# Mutating an antibody Fv against an antirestriction protein

The target is an antirestriction protein from Pseudomonadaceae: MTQQQDTLVTVSSRRVPVRSRLNTLPRHFGRLMMVVEHAVMDAMGELSSAYEGGYWEFYELSNGGFYMAPTSPERLMLLSQGSGNEGELTADASGIVACLFALNRVWATYQTDDLANHYHWLLAFAREHAEWDTIAHIID

The starting Fv, numbered sequentially along each chain: VH: QVQLVQSGAEVKKPGASVKVSCKAFGYTFTNFSIHWVRQAPGQGLEWVGWINPKAGETNYAQKFQGRVTMTRDTSISTAYMELSRLRSDDTAVYYCARYRYYKTGLAIWGQGTMVTVSS VL: DIQMTQSPSSVSASVGDRVTIACRASESVLKYLNWYQQRPGKAPQLLIYAASKLQSGVPSRFSGSGSGTDFTLTINSLQPEDFATYYCQQYLYYPFTFGGGTKLEIK

Computed backbone of the complex, before any changes:
Amino acid sequence: MTQQQDTLVTVSSRRVPVRSRLNTLPRHFGRLMMVVEHAVMDAMGELSSAYEGGYWEFYELSNGGFYMAPTSPERLMLLSQGSGNEGELTADASGIVACLFALNRVWATYQTDDLANHYHWLLAFAREHAEWDTIAHIID
Amino acid sequence: QVQLVQSGAEVKKPGASVKVSCKAFGYTFTNFSIHWVRQAPGQGLEWVGWINPKAGETNYAQKFQGRVTMTRDTSISTAYMELSRLRSDDTAVYYCARYRYYKTGLAIWGQGTMVTVSS
Amino acid sequence: DIQMTQSPSSVSASVGDRVTIACRASESVLKYLNWYQQRPGKAPQLLIYAASKLQSGVPSRFSGSGSGTDFTLTINSLQPEDFATYYCQQYLYYPFTFGGGTKLEIK
Repeated sequence: MTQQQDTLVTVSSRRVPVRSRLNTLPRHFGRLMMVVEHAVMDAMGELSSAYEGGYWEFYELSNGGFYMAPTSPERLMLLSQGSGNEGELTADASGIVACLFALNRVWATYQTDDLANHYHWLLAFAREHAEWDTIAHIID
Repeated sequence: QVQLVQSGAEVKKPGASVKVSCKAFGYTFTNFSIHWVRQAPGQGLEWVGWINPKAGETNYAQKFQGRVTMTRDTSISTAYMELSRLRSDDTAVYYCARYRYYKTGLAIWGQGTMVTVSS
Repeated sequence: DIQMTQSPSSVSASVGDRVTIACRASESVLKYLNWYQQRPGKAPQLLIYAASKLQSGVPSRFSGSGSGTDFTLTINSLQPEDFATYYCQQYLYYPFTFGGGTKLEIK
């Protein structure tokens, strides 16, 4: 049951350098790039009433996924309005949660395979994240 | 208090260039993009483009591609817009504004810089 | 580019009136539409974001509605300070585009 080592795949992230940012969202989302970006910002604002905006870093995932995360504040308290589940996360993990909510919401409107793939690619990365227990609780 | 203060009015001849400055106060300059919007006399608003001050990436409306250059100097919290090969129809007030992705919009505007292009 | 069409181009109204301004996008911009007010000689000021959400400090007599292609700004019980030009702006697709404006004049 647990002996299949040659199928184990670790998902890594790489920060997108600033010179590559303009091409990153179009590459992942095409015409929906601004829809996704705005949905992420909307999701963050709904998850954290204290969030005031700022600069976000972009990340490429080794499985083809993408996420973005704020650079400040260092930690945020997130609350899912739907479930009432809450937890404190780093800025990085908060971005992962906001992106998962956003991708699910955009998929509910457009229902493309590409959006579904991005959700699952990010979820696979999130399951390996050090803060997974809190991430899983908030997205549950 | 958050504010954007722009350089003074300019009068230029056709074919010249103009560079407008926009100095930011009261916030971390590199955290928000600066958008440029112009308004010809008696006309509506027209988006020119934006600069992200952190590393200087830009996005220009196609109409201005090749004639506009946006830069910044993070040491003095100042953004710049330069428009070259000026024509009489470039006569406008040029505004800088701070853009915010969350609670989205251009909520903080500079006072505007009148650029007049005439023979 | 997304074309933003405002109507009417001007409105004459009295203090206390209810005024409605329409904005139509050439294709869906979902809820990603802002409304701005511009008084003569001044920079624009943000009134409404995300089609219907009031910017901080904006009086509750202003409201926005709509999604997709059709949007409305409503001013209930006009005040003297509301006589200005109003612009819609989509922010879903580059280039960001503004409507042509609606000038609101005192009757």

Every structure and outcome here is a computational prediction, and none has been tested in the laboratory.

## VH N52→E + VH K54→Y

With VH N52→E + VH K54→Y, computed binding goes up relative to the starting design. Both CDR-H2 positions lie against target Y55 before and after, while VH Y102 loses contact with target Y51. The new tyrosine may suit its aromatic neighbour better than lysine does, though either mutation could explain the gain. Both are carried forward in the running best.

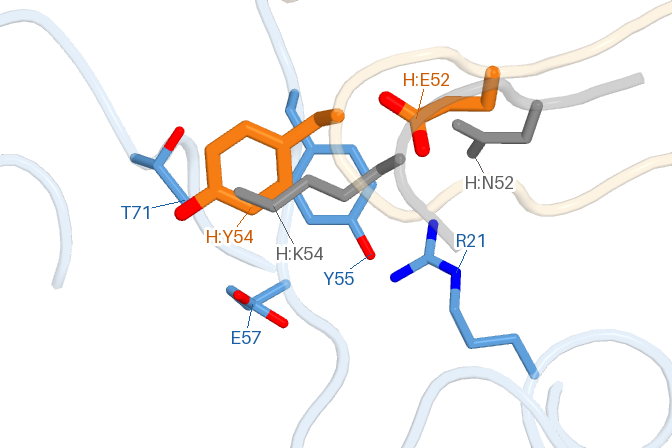
VH N52→E + VH K54→Y near target R21, Y55, E57 and T71, with old side chains gray, new ones orange and target residues blue. Each close-up shows one of several predicted models, with close polar atoms joined by dashes; the discussion ignores those that don't recur across predictions.

## VH F32→Y + VL Y91→N

Predicted affinity falls with VH F32→Y + VL Y91→N. In the running best, VH F32 only grazes target E52, while VL Y91 rests against target H38 and hydrogen-bonds to it through the backbone. The variant cannot be placed reliably, so neither the added hydroxyl nor the removed ring can be singled out. Both mutations are dropped.

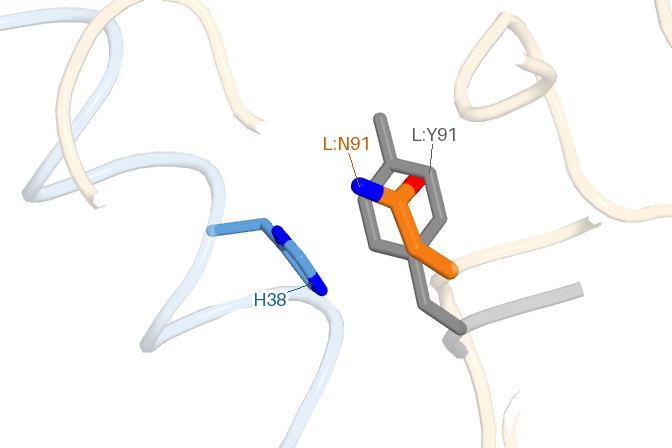
VL Y91→N beside target H38.

## VL E27→K + VL Y94→W

VL E27→K + VL Y94→W is predicted to diminish binding sharply and is discarded. Beforehand, VL E27 forms a salt bridge with target R31, and VL Y94 touches target M34. The new contacts are uncertain, but lysine could repel the arginine, and tryptophan may be too bulky beside the methionine.

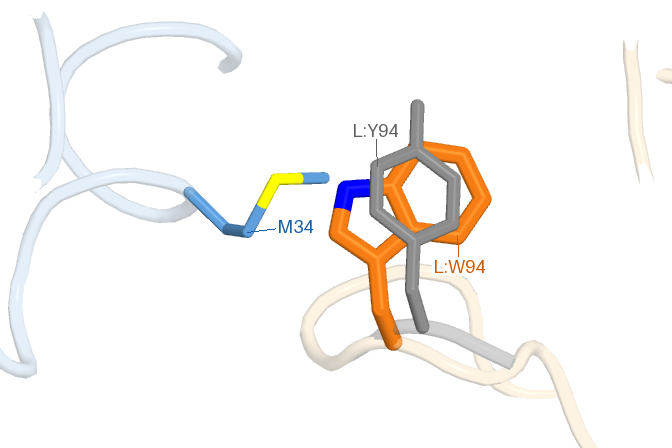
VL Y94→W beside target M34.

## VL L30→F

Computed binding goes down with VL L30→F, so leucine stays. This CDR-L1 residue makes a hydrophobic contact with target V35, and no dependable arrangement emerges for its replacement. Phenylalanine is also hydrophobic, which suggests a problem of size or shape: a rigid ring may not fit where a branched chain does.

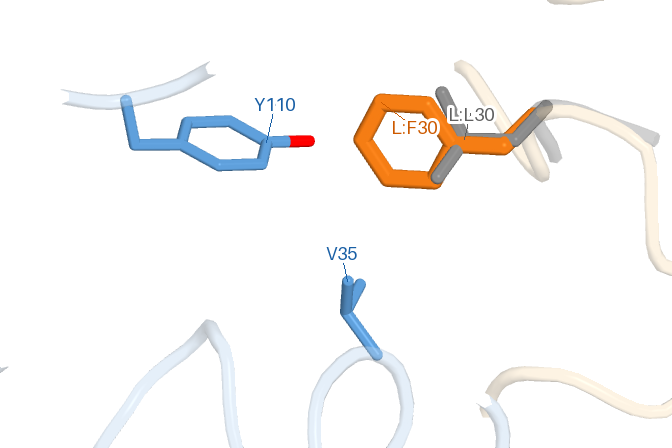
VL L30→F with target V35 and Y110.

## VH E52→I + VL Y32→V

The pair VH E52→I + VL Y32→V is predicted to be very damaging and is set aside. In the running best, VH E52 meets target Y55 and VL Y32 meets target H38. The variant's binding geometry is unresolved. Valine may be too short to replace a ring against the histidine, although the VH mutation could also contribute.

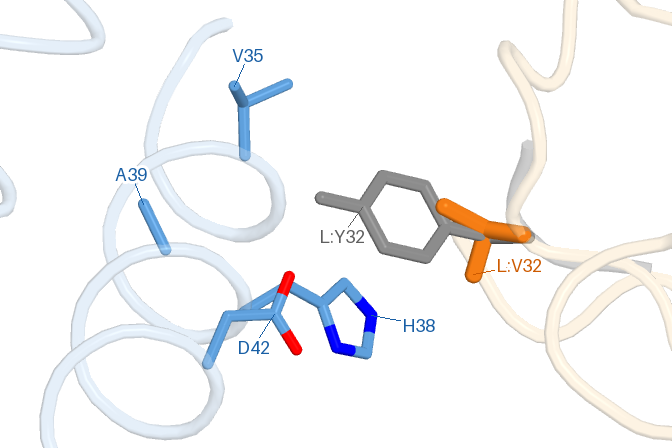
VL Y32→V, overlaid on the earlier design's pose, with target V35, H38, A39 and D42.

## VH E57→D + VL Y32→H

With VH E57→D + VL Y32→H, predicted affinity falls steeply, and neither is kept. VH E57 lies against target R21 and L22, forming a salt bridge with the arginine, while VL Y32 contacts target H38. Aspartate keeps the charge with less reach, and histidine offers a smaller, more polar ring. Either could disturb the fit, but there is no trustworthy structure to show how.

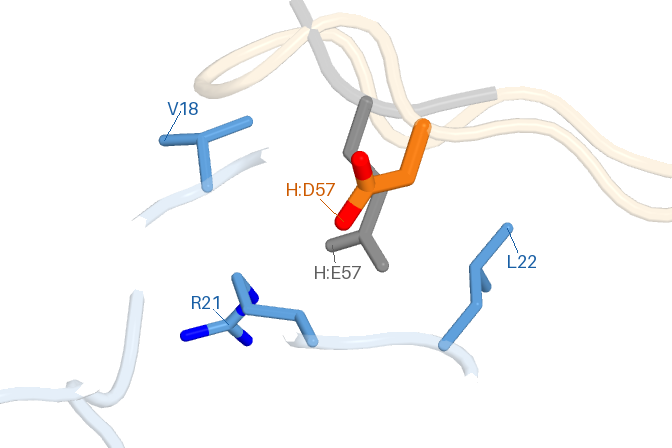
VH E57→D near target V18, R21 and L22.

## VH Y101→P + VL L92→F

VH Y101→P + VL L92→F is predicted to boost binding, and both join the running best. In CDR-H3, proline preserves the tyrosine's contact with target M41. In CDR-L3, leucine touches target M34 and V35, whereas phenylalanine keeps only V35, and neighbouring VL Y93 gains target M33. Proline may stiffen its loop in a useful shape, or CDR-L3 may settle better on this hydrophobic patch; the pairing cannot separate these possibilities.

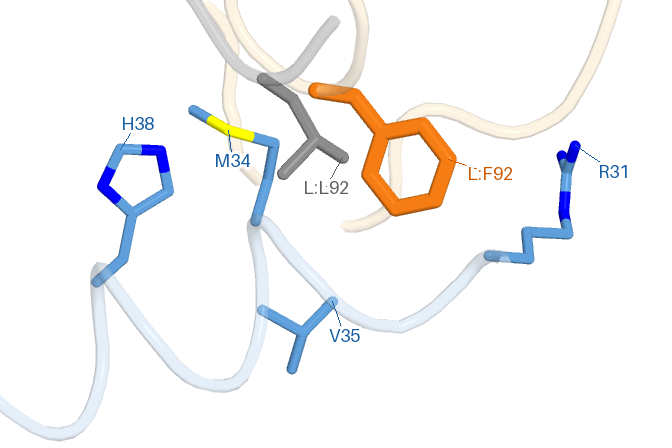
VL L92→F with target R31, M34, V35 and H38.

## VH E57→Y + VL Y94→V

Computed binding goes down a long way with VH E57→Y + VL Y94→V, leaving the running best unchanged. The mutations remove the glutamate that pairs with target R21 and touches L22, along with the ring lying against target M34. Where this variant sits is unclear. Valine may cover the methionine poorly, or the new tyrosine may crowd CDR-H2.

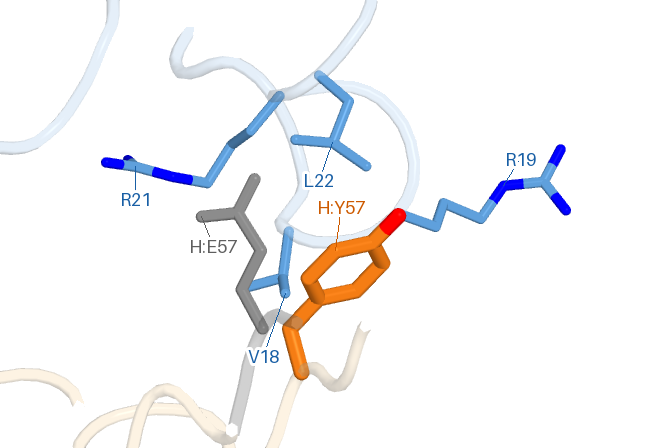
VH E57→Y near target V18, R19, R21 and L22.

## VL E27→D

On its own, VL E27→D is predicted to diminish binding, so glutamate is retained. VL E27 forms a salt bridge with target R31, whereas aspartate makes no consistent contact with the target. The two acids differ by one methylene group, so reach probably matters here as well as charge.

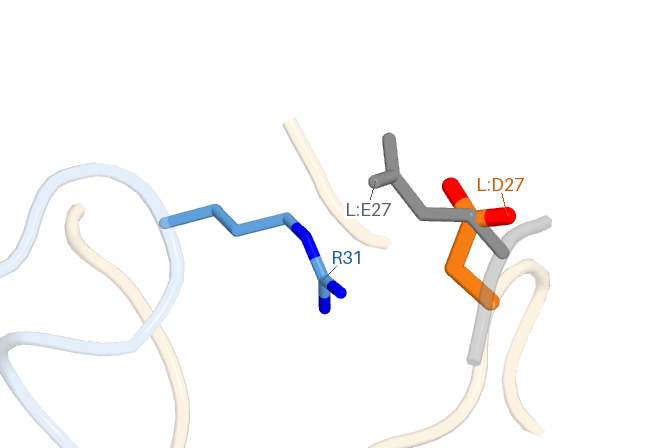
VL E27→D beside target R31.

## VH Y102→W

Predicted affinity rises with VH Y102→W, which is carried forward. The tyrosine contacts target D42 and G45; tryptophan instead spreads across target M41, G45, Y51, E52 and G53. VH N31 also gains a hydrogen bond to the backbone of target E52. Glycines leave the backbone exposed, and the broad, flat indole plausibly covers this surface between helix and loop more fully.

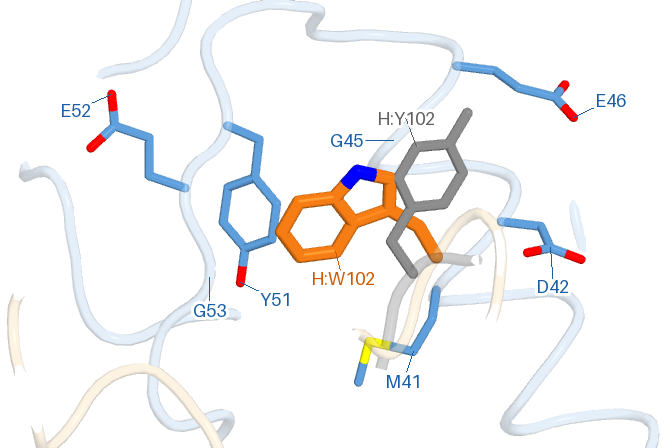
VH Y102→W among target M41, D42, G45, E46, Y51, E52 and G53.

## VH P101→Y + VH W102→M

VH P101→Y + VH W102→M is predicted to be severely damaging and is not adopted. It restores the original tyrosine at the position facing target M41 and replaces the indole spanning target M41, G45 and Y51 to G53. The new contacts cannot be assigned. Flexible methionine may substitute poorly for a flat ring system, and losing proline may add to the cost.

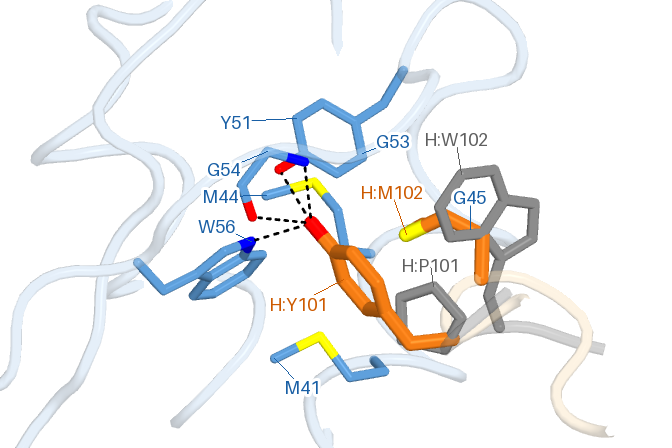
VH P101→Y + VH W102→M with target M41, M44, G45, Y51, G53, G54 and W56.

## VH Y54→R + VL Y94→K

With VH Y54→R + VL Y94→K, computed binding goes down sharply, so both tyrosines stay. They ordinarily rest on target Y55 and M34, respectively, and the variant has no well-defined placement. Burying lysine's charge against methionine could be costly, although the arginine may share the responsibility.

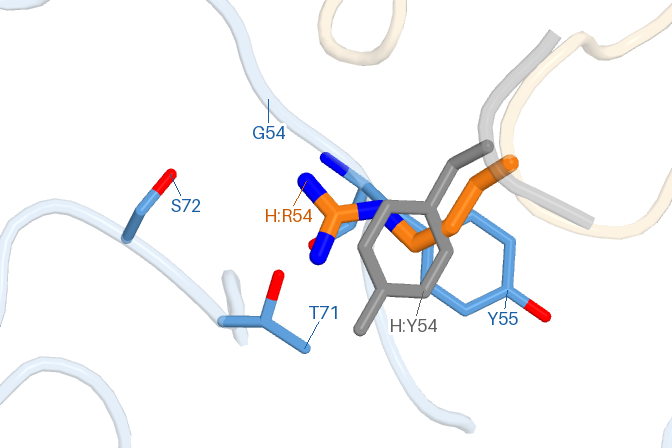
VH Y54→R, overlaid on the earlier design's pose, with target G54, Y55, T71 and S72.

## VH A55→F + VH W102→H

Predicted affinity falls far below the running best with VH A55→F + VH W102→H, and both are dropped. Small VH A55 fits against target V18 and Y55, where phenylalanine might clash. Histidine would probably cover less of the surface around target G45 and Y51 than VH W102 does. The modelled complex is too uncertain to confirm either idea.

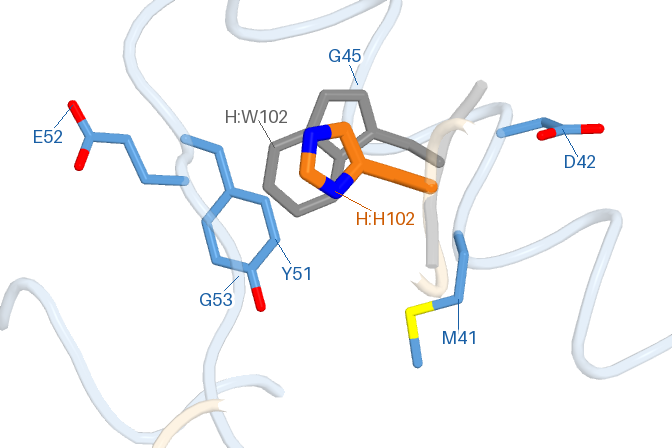
VH W102→H with target M41, D42, G45, Y51, E52 and G53.

## VH Y54→F + VL Y91→T

VH Y54→F + VL Y91→T is predicted to diminish binding greatly and is rejected. Phenylalanine maintains the contact with target Y55. Threonine keeps the backbone hydrogen bond to target H38 but loses the tyrosine's packing there, while VH T104 gains contact with that histidine. These modest shifts do not readily explain so large a loss.

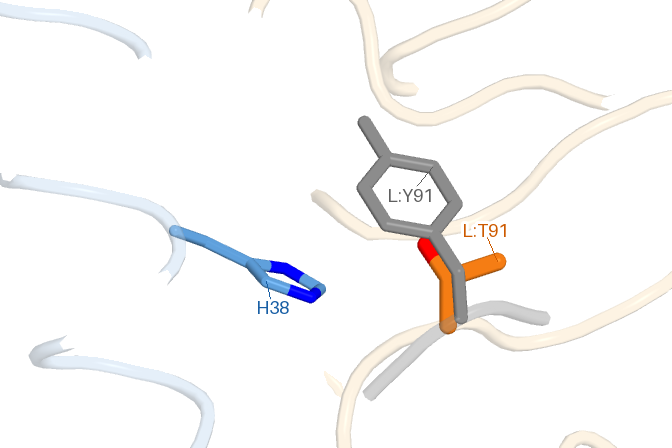
VL Y91→T beside target H38.

## VH Y54→N + VL Y94→V

For VH Y54→N + VL Y94→V, computed binding goes down steeply, and the running best stands. Smaller side chains replace the rings against target Y55 and M34, and no reliable binding mode emerges. Lost packing is a plausible cause. Every variant replacing VL Y94 fares much worse, but each carries a second mutation.

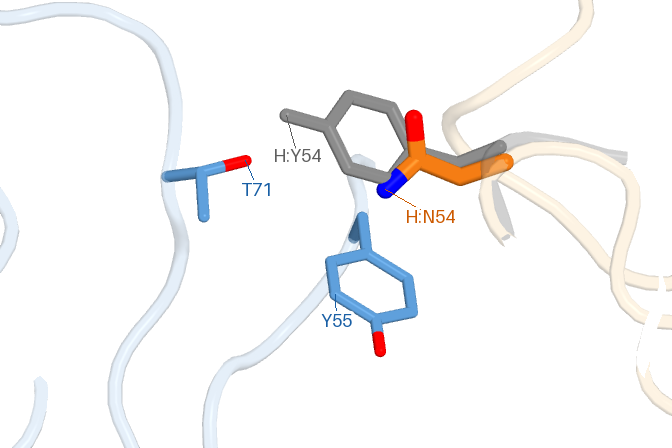
VH Y54→N near target Y55 and T71.

## VH N31→S

VH N31→S is predicted to be tolerated, with binding essentially unchanged. Serine keeps the contact with target G53 and the backbone-to-backbone hydrogen bond with target G54. It gives up packing against that same G54 and the hydrogen bond to target E52's backbone, while VH A55 loses target V18. Those contacts appear to add little overall, but with no gain, asparagine stays.

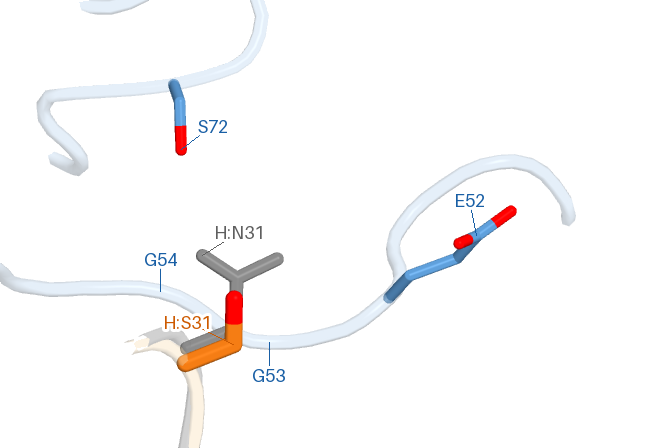
VH N31→S with target E52, G53, G54 and S72.

## VH E57→I + VL Y91→R

With VH E57→I + VL Y91→R, predicted affinity rises sharply, and both mutations are kept. Isoleucine trades the salt bridge to target R21 and the contact with L22 for packing against target V18, R21 and Y55, while VH A55 loses target V18. VL R91 retains the backbone hydrogen bond to target H38 without the tyrosine's packing.

An exposed salt bridge competes with water, so covering nonpolar surface may be worth more here. Arginine's charge might also suit this acidic target, though it shows no salt bridge. Neither mutation is tested alone, so the gain belongs to the pair.

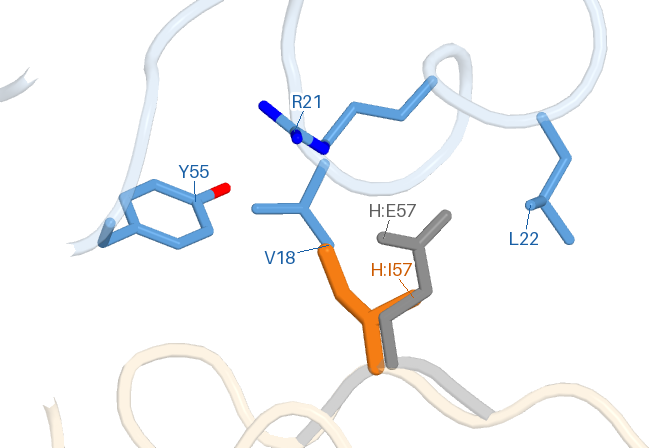
VH E57→I among target V18, R21, L22 and Y55.

## The overall best design

This last variant is the overall best, with a confidently modelled interface and far stronger predicted binding than the start. It carries VH N52→E + K54→Y + E57→I + Y101→P + Y102→W and VL Y91→R + L92→F.

Its sequence: VH: QVQLVQSGAEVKKPGASVKVSCKAFGYTFTNFSIHWVRQAPGQGLEWVGWIEPYAGITNYAQKFQGRVTMTRDTSISTAYMELSRLRSDDTAVYYCARYRPWKTGLAIWGQGTMVTVSS VL: DIQMTQSPSSVSASVGDRVTIACRASESVLKYLNWYQQRPGKAPQLLIYAASKLQSGVPSRFSGSGSGTDFTLTINSLQPEDFATYYCQQRFYYPFTFGGGTKLEIK

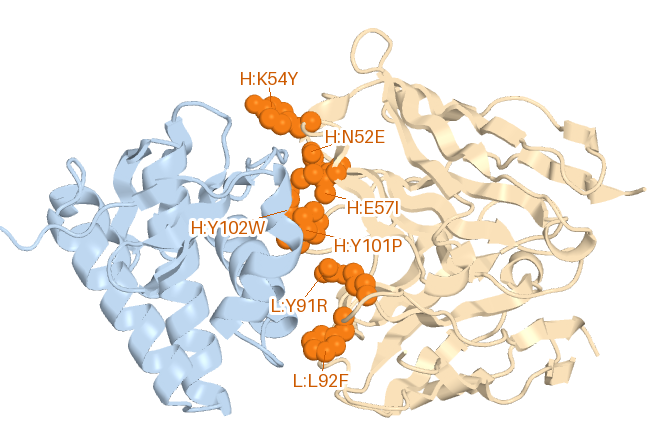
The whole final complex, with the target pale blue, the binder pale orange and side chains that differ from the start as orange spheres.

## What this target wants from a binder

The predictions favor a broad aromatic at VH 102, where tryptophan covers target G45, Y51 and G53 in the final complex. This is the only gain traced to a single mutation. Beside it, VH P101 meets target M41 and VH R100 forms a salt bridge with target E52. VH 31 bonds to target G54 through its backbone and accepts either asparagine or serine.

Around target Y55, the favored combination is VH E52, an aromatic Y54, a small A55 and a branched, hydrophobic I57 that also reaches target V18 and R21.

On the light chain, the predictions favor aromatics along the target helix: VL Y32 against target H38 with a hydrogen bond to D42, and VL F92, Y93 and Y94 over target M33 to V35. VL 91 bonds to target H38 through its backbone and need not be aromatic, since the best design has arginine there, although variants carrying asparagine or threonine fare worse.

For predicted affinity, avoid shortening VL E27 to aspartate or enlarging VL L30 to phenylalanine, each costly on its own. Replacing VL Y32, VL Y94 or VH Y54, or shrinking VH W102, also looks risky, though those large losses all come from paired mutations.